Biochemist: Our target is a DUF306 domain-containing protein from Burkholderiales.

Its sequence is: MPPTPRLAWLAAPVLMALTACAMPGAPDAAPLVGSEWRLEDMGGRGVLDTVQATLAFPEAGRVAGNSSCNRFFGSYTLMQDRIALGQLGGTRMACAPAVDEQETRYLDALQKAQRLEVRGRTMLMHVQGWEKPLRFVRTKP

The starting minibinder, 83 residues long, is: NEELRREFREKEREFLQGQINDKRSKAALERQLREAEAAPIPGPGKPSAPQVRFIIAFLEKELRRAQENFAAARAEFLIRLAQ

Co-folded model of the target and the binder:
Amino acid sequence: MPPTPRLAWLAAPVLMALTACAMPGAPDAAPLVGSEWRLEDMGGRGVLDTVQATLAFPEAGRVAGNSSCNRFFGSYTLMQDRIALGQLGGTRMACAPAVDEQETRYLDALQKAQRLEVRGRTMLMHVQGWEKPLRFVRTKP
Amino acid sequence: NEELRREFREKEREFLQGQINDKRSKAALERQLREAEAAPIPGPGKPSAPQVRFIIAFLEKELRRAQENFAAARAEFLIRLAQ
């Protein structure tokens, strides 16, 4: 004779222990999204002090900035430390020859970017075929 | 005070050049926006109207921030000059 167990309303609250499995690994640098950077050096050549070249990450997958004379914008992908920029659009104004030369070199370097490294308030962007990287300083958190 | 004035003049020159360049960039982007709105299907490699609007808004924020930063630099300069 099987006893009929009555199911009591003992709804034990499922204790959702948030076992924070904190992944042991270097914490990623502060989120790239929302950050803004100024170019300080371009492959060891320095930069003109009369203009600014910048790079910003205003939203996930988007870049924007000043290429010295023009504004540029486009897309990027990032997997761990590997970055790739998509085709950049922008304005097409002309400036003094030295500024235009820096702008061309900067945009070409961005198109060849391979790896991104953040060291505190410094960002290094490694360029295919270059011995030294682009070096940036953070201008916004 | 001569060195202090020189330092401020350099900051002022950089600020004004940046404002001129960024206002030109904004005008160019506004023209691109009108083109994007006139062609509801963007051509290959052309930005959509929402993309161009986003960049215009971002540039406007940068222009305002530069103005605020320069105002702060000018205020600091005047305080140091009075000392």

Where does it sit?

Structural biologist: Two of its helices lie across target strands and loops, where Pro58, Ala64, Phe73, Thr91 and Met93 mingle with charged Glu36, Glu59, Arg62, Arg71 and Lys140. All the structures and binding outcomes here are predicted rather than measured.

Biochemist: What happens with histidine in place of Glu62, in the binder's second helix?

Structural biologist: That mutant is expected to be a weaker binder than the start. The glutamate forms a salt bridge with target Arg71, which probably outweighs repulsion from target Glu36. The mutant cannot be placed reliably, so its contacts are unknown.

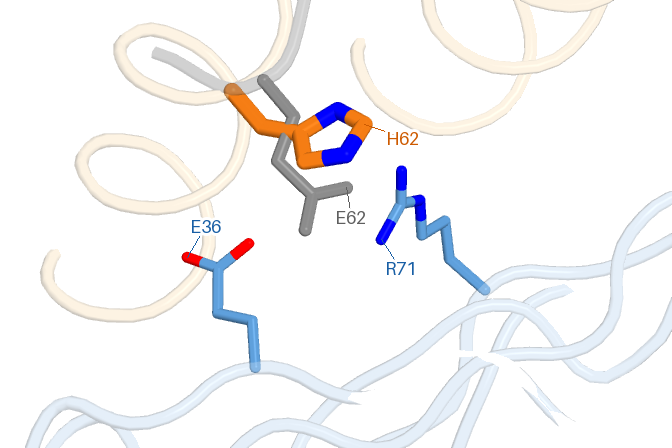
Histidine (orange) in place of Glu62 (gray), with target Glu36 and Arg71 (blue). In every panel, a dashed line is a polar contact in that particular model; the text follows the consensus of the predictions, so the two can differ.

Biochemist: And glycine in place of Phe54, in the same helix?

Structural biologist: It underperforms badly in silico. The phenyl ring rests against target Pro58, Glu59 and Arg62. Glycine removes that surface and may loosen the helix, though the resulting pose is uncertain.

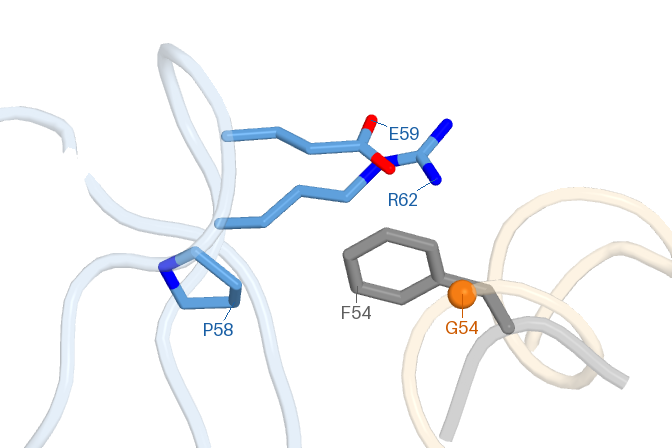
Glycine in place of Phe54, with target Pro58, Glu59 and Arg62.

Biochemist: What about leucine in place of Phe54?

Structural biologist: That too is predicted to be strongly deleterious, again without a trustworthy pose. Leucine is hydrophobic, so I infer that this patch needs a broad aromatic face.

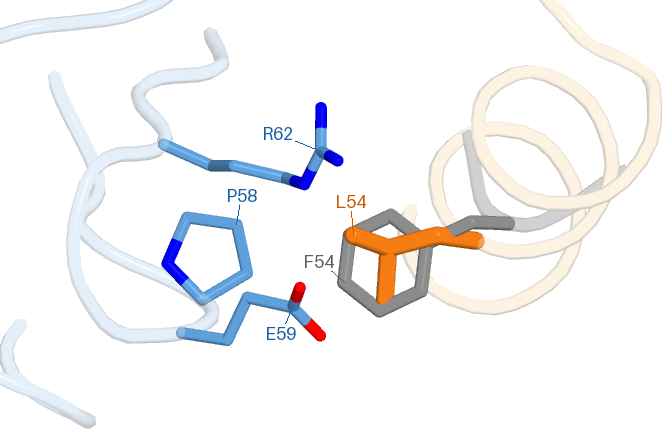
Leucine in place of Phe54, with target Pro58, Glu59 and Arg62.

Biochemist: In the first helix, how does phenylalanine in place of Gln32 fare?

Structural biologist: It underperforms in silico, leaving the start as the running best. Glutamine hydrogen-bonds to the backbone of target Gly90. The ring touches target Gly90 and Phe73 but cannot supply that bond, and the binder shifts, rearranging contacts along both helices. Either effect could contribute.

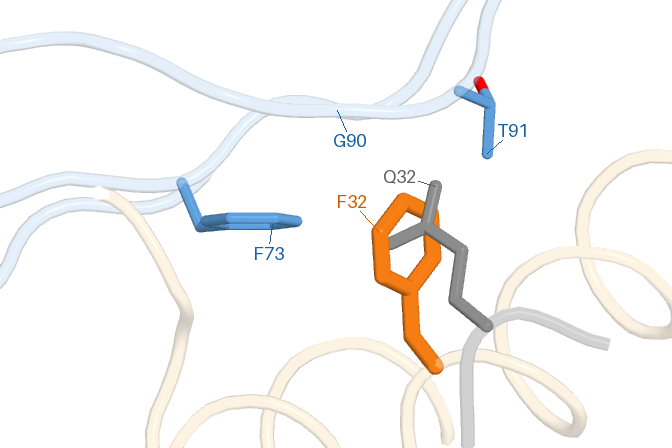
Phenylalanine in place of Gln32, with target Phe73, Gly90 and Thr91.

Biochemist: And isoleucine in place of Ala28, one turn earlier?

Structural biologist: This is expected to be a stronger binder and becomes the running best. Alanine meets only target Thr91, whereas isoleucine also reaches Met93. A longer side chain seems to engage more of that target loop.

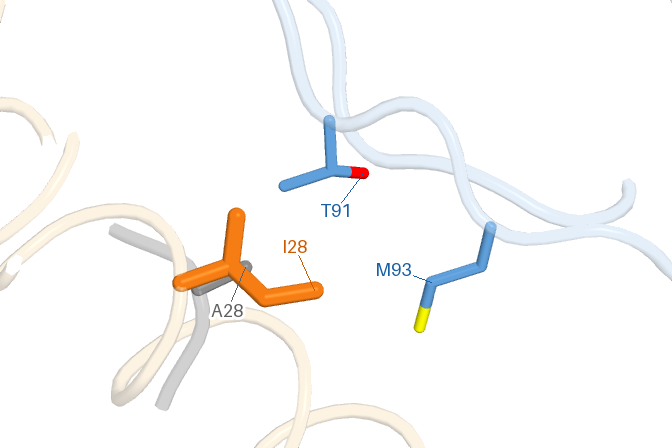
Isoleucine in place of Ala28, with target Thr91 and Met93.

Biochemist: What about glutamate in place of that Ile28?

Structural biologist: The swap is predicted to be neutral, so isoleucine stays. Glutamate still meets target Thr91 and trades the Met93 contact for a hydrogen bond to the backbone of target Arg92. One interaction apparently compensates for the other.

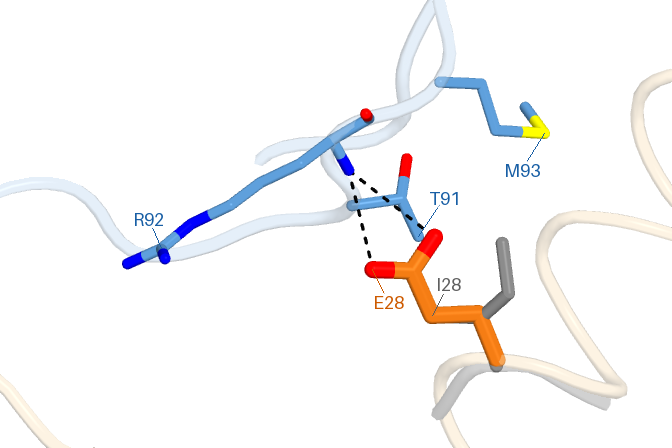
Glutamate in place of Ile28, with target Thr91, Arg92 and Met93.

Biochemist: And proline in place of Ile41, in the binder's connecting loop?

Structural biologist: It matches the running best in silico and isn't kept. Neither residue has a consistent target contact, and loops often accommodate proline's restricted backbone.

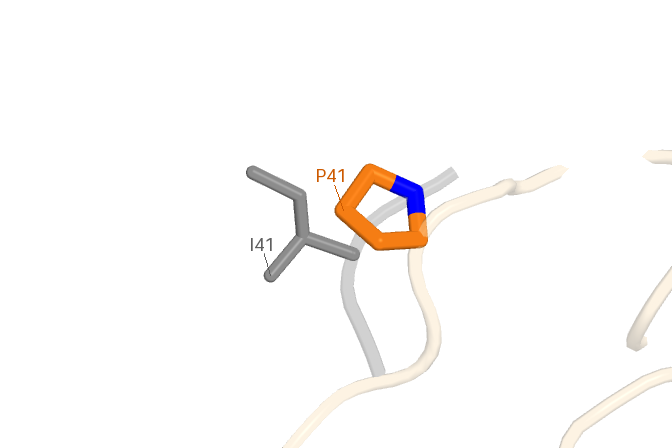
Proline in place of Ile41, with no target residue nearby.

Biochemist: Back in the second helix, what does aspartate in place of Arg65 do?

Structural biologist: It is predicted to be beneficial and is carried forward. Arginine pairs with target Glu36 but sits near positive target Lys140. Aspartate pairs with that lysine instead, and binder Glu62 joins in. Those bridges plausibly outweigh the lost one, even with binder Lys61 now near the same lysine.

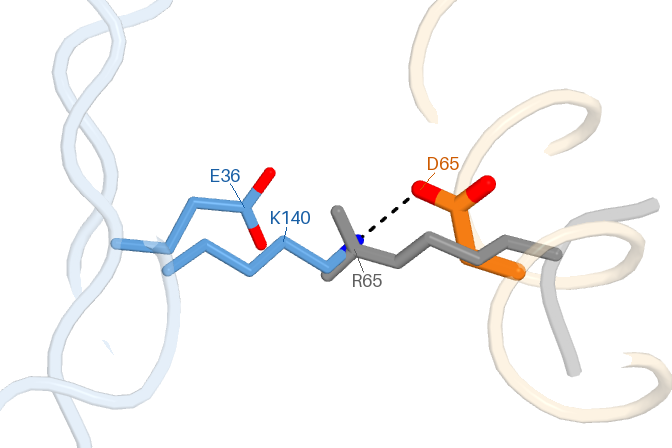
Aspartate in place of Arg65, with target Glu36 and Lys140.

Biochemist: How about alanine in place of Asp22, in the first helix?

Structural biologist: A weaker binder is expected. Aspartate makes a salt bridge with target Arg71, which alanine only grazes. Binder Glu62 also loses its bridge to target Lys140, and new contacts elsewhere apparently fail to compensate.

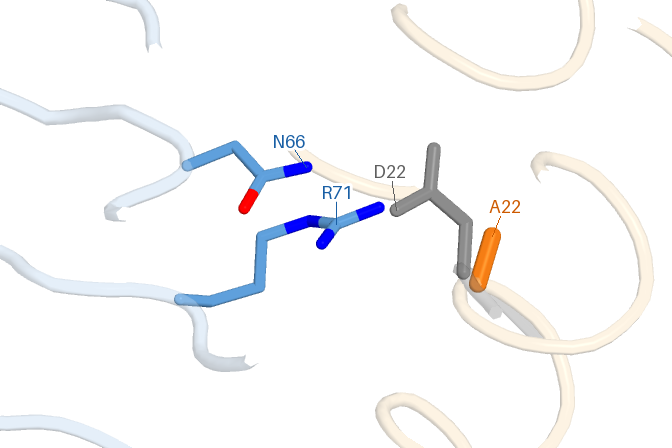
Alanine in place of Asp22, with target Asn66 and Arg71.

Biochemist: And histidine in place of Phe58, in the second helix?

Structural biologist: In silico, it underperforms by a wide margin. Phenylalanine spans target Glu36, Ala56, Pro58 and Ala64, and histidine retains only Pro58. A smaller, more polar ring probably suits this largely nonpolar patch poorly.

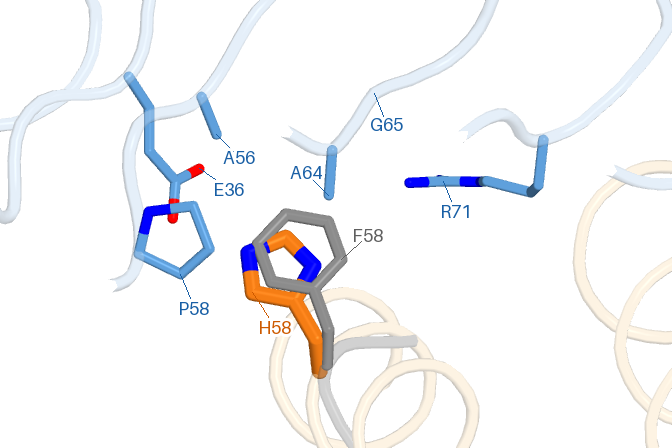
Histidine in place of Phe58, with target Glu36, Ala56, Pro58, Ala64, Gly65 and Arg71.

Biochemist: What about glutamate in place of Pro50, near the beginning of that helix?

Structural biologist: This mutant outperforms the running best in silico and replaces it. Proline has no lasting contact with the target, while glutamate reaches target Arg62. The added salt bridge is the likely reason.

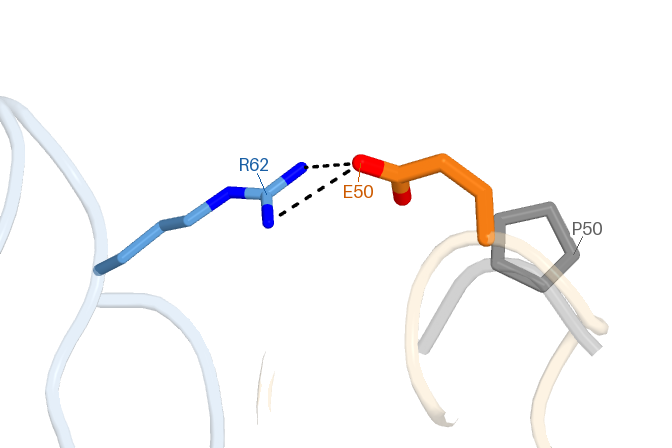
Glutamate in place of Pro50, with target Arg62.

Biochemist: And aspartate in place of Phe58?

Structural biologist: That is expected to be a far weaker binder. Aspartate gives up the ring's contacts and pairs with target Arg71. The binder shifts, its Asp22 loses that arginine, and its Ile28 leaves target Thr91 and Met93. A salt bridge seems a poor substitute for the nonpolar fit.

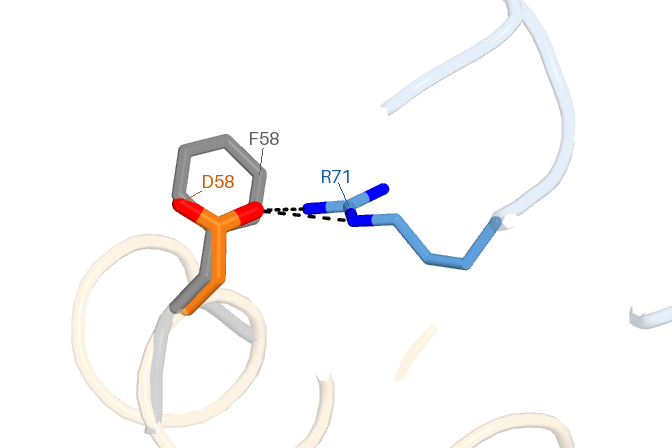
Aspartate in place of Phe58, with target Arg71 and the old binder overlaid on the new pose.

Biochemist: How does alanine in place of Ile55, also in the second helix, fare?

Structural biologist: The swap is predicted to be beneficial, giving a new running best. Both residues touch target Phe73, but with alanine there, binder Phe54 also reaches target Ala64 and Phe73. Trimming one side chain may let its neighbor settle closer.

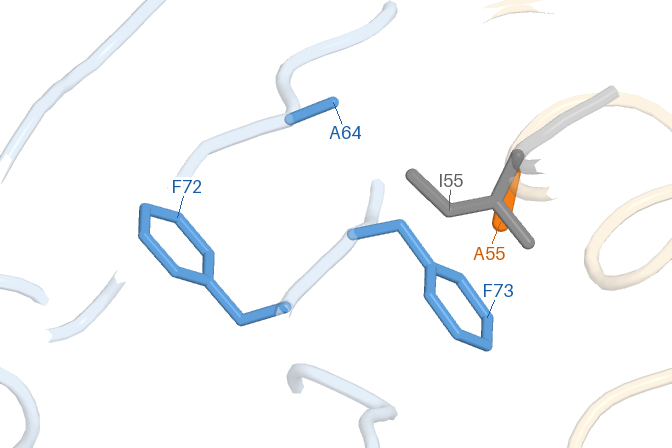
Alanine in place of Ile55, with target Ala64, Phe72 and Phe73.

Biochemist: What about leucine in place of Asp22?

Structural biologist: It is predicted to be deleterious. Like alanine, leucine hardly meets target Arg71, and binder Glu62 again loses its bridge to target Lys140. Together, the two mutants suggest that this position needs charge more than bulk.

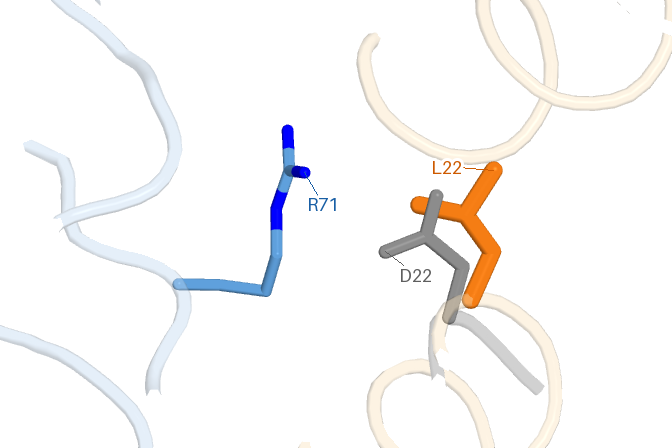
Leucine in place of Asp22, with target Arg71.

Biochemist: And valine in place of Leu29, in the first helix?

Structural biologist: The mutant underperforms in silico. Leucine lies against target Thr91, whereas valine touches target Phe73 instead, and binder Gln51 loses its contact with that ring. Valine's shorter reach or lower helix propensity could be responsible.

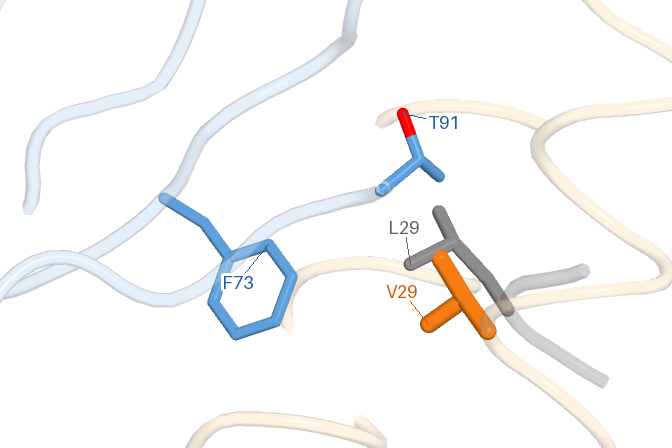
Valine in place of Leu29, with target Phe73 and Thr91.

Biochemist: What does valine in place of Glu14, earlier in that helix, do?

Structural biologist: It is predicted to be neutral, and glutamate stays. Neither side chain engages the target consistently.

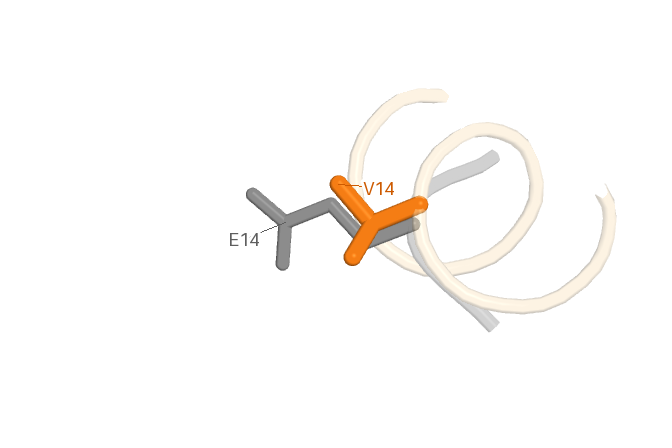
Valine in place of Glu14, with no target residue nearby.

Biochemist: And tryptophan in place of Phe54?

Structural biologist: It is expected to bind about as well, so phenylalanine remains. On the target, tryptophan keeps Pro58, Glu59, Arg62 and Ala64, loses Val63 and Phe73, and adds a hydrogen bond to Glu59. That even trade fits a preference for a large aromatic ring.

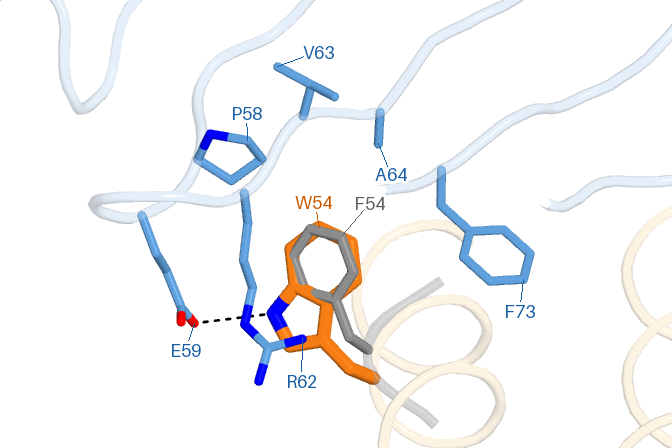
Tryptophan in place of Phe54, with target Pro58, Glu59, Arg62, Val63, Ala64 and Phe73.

Biochemist: Which design is best overall?

Structural biologist: The one with isoleucine in place of Ala28, glutamate in place of Pro50, alanine in place of Ile55 and aspartate in place of Arg65. It is expected to be a far stronger binder than the start, and its interface is modelled with confidence.

Its sequence is: NEELRREFREKEREFLQGQINDKRSKAILERQLREAEAAPIPGPGKPSAEQVRFAIAFLEKELRDAQENFAAARAEFLIRLAQ

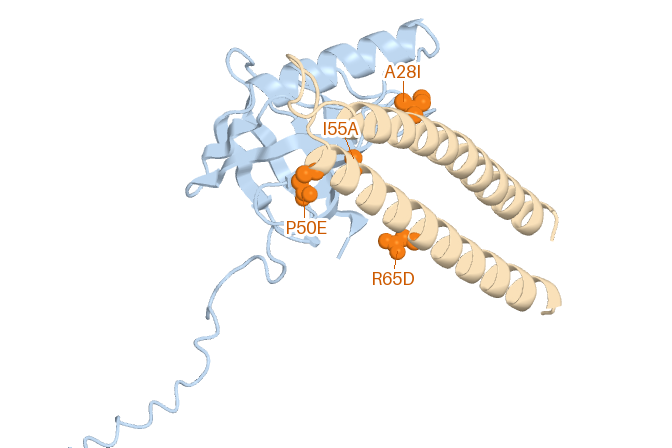
The final complex, with the target pale blue, the binder pale orange and side chains that differ from the start as orange spheres.

Biochemist: So what does this target want from a binder?

Structural biologist: The predictions favor an aromatic center around target Pro58 and Ala64: phenylalanine at binder position 58, phenylalanine or tryptophan at 54, and a small neighbor at 55. Around it they favor acidic side chains, with binder Asp22 and Glu62 facing target Arg71, binder Glu50 facing target Arg62, and binder Glu62 and Asp65 facing target Lys140. Along the target loop from Gly90 to Met93, they prefer a binder with isoleucine or glutamate at 28, leucine at 29 and a hydrogen-bonding glutamine at 32. They argue against removing the acids that meet target Arg71 and, most strongly, against smaller side chains at binder position 54 or smaller, polar ones at 58.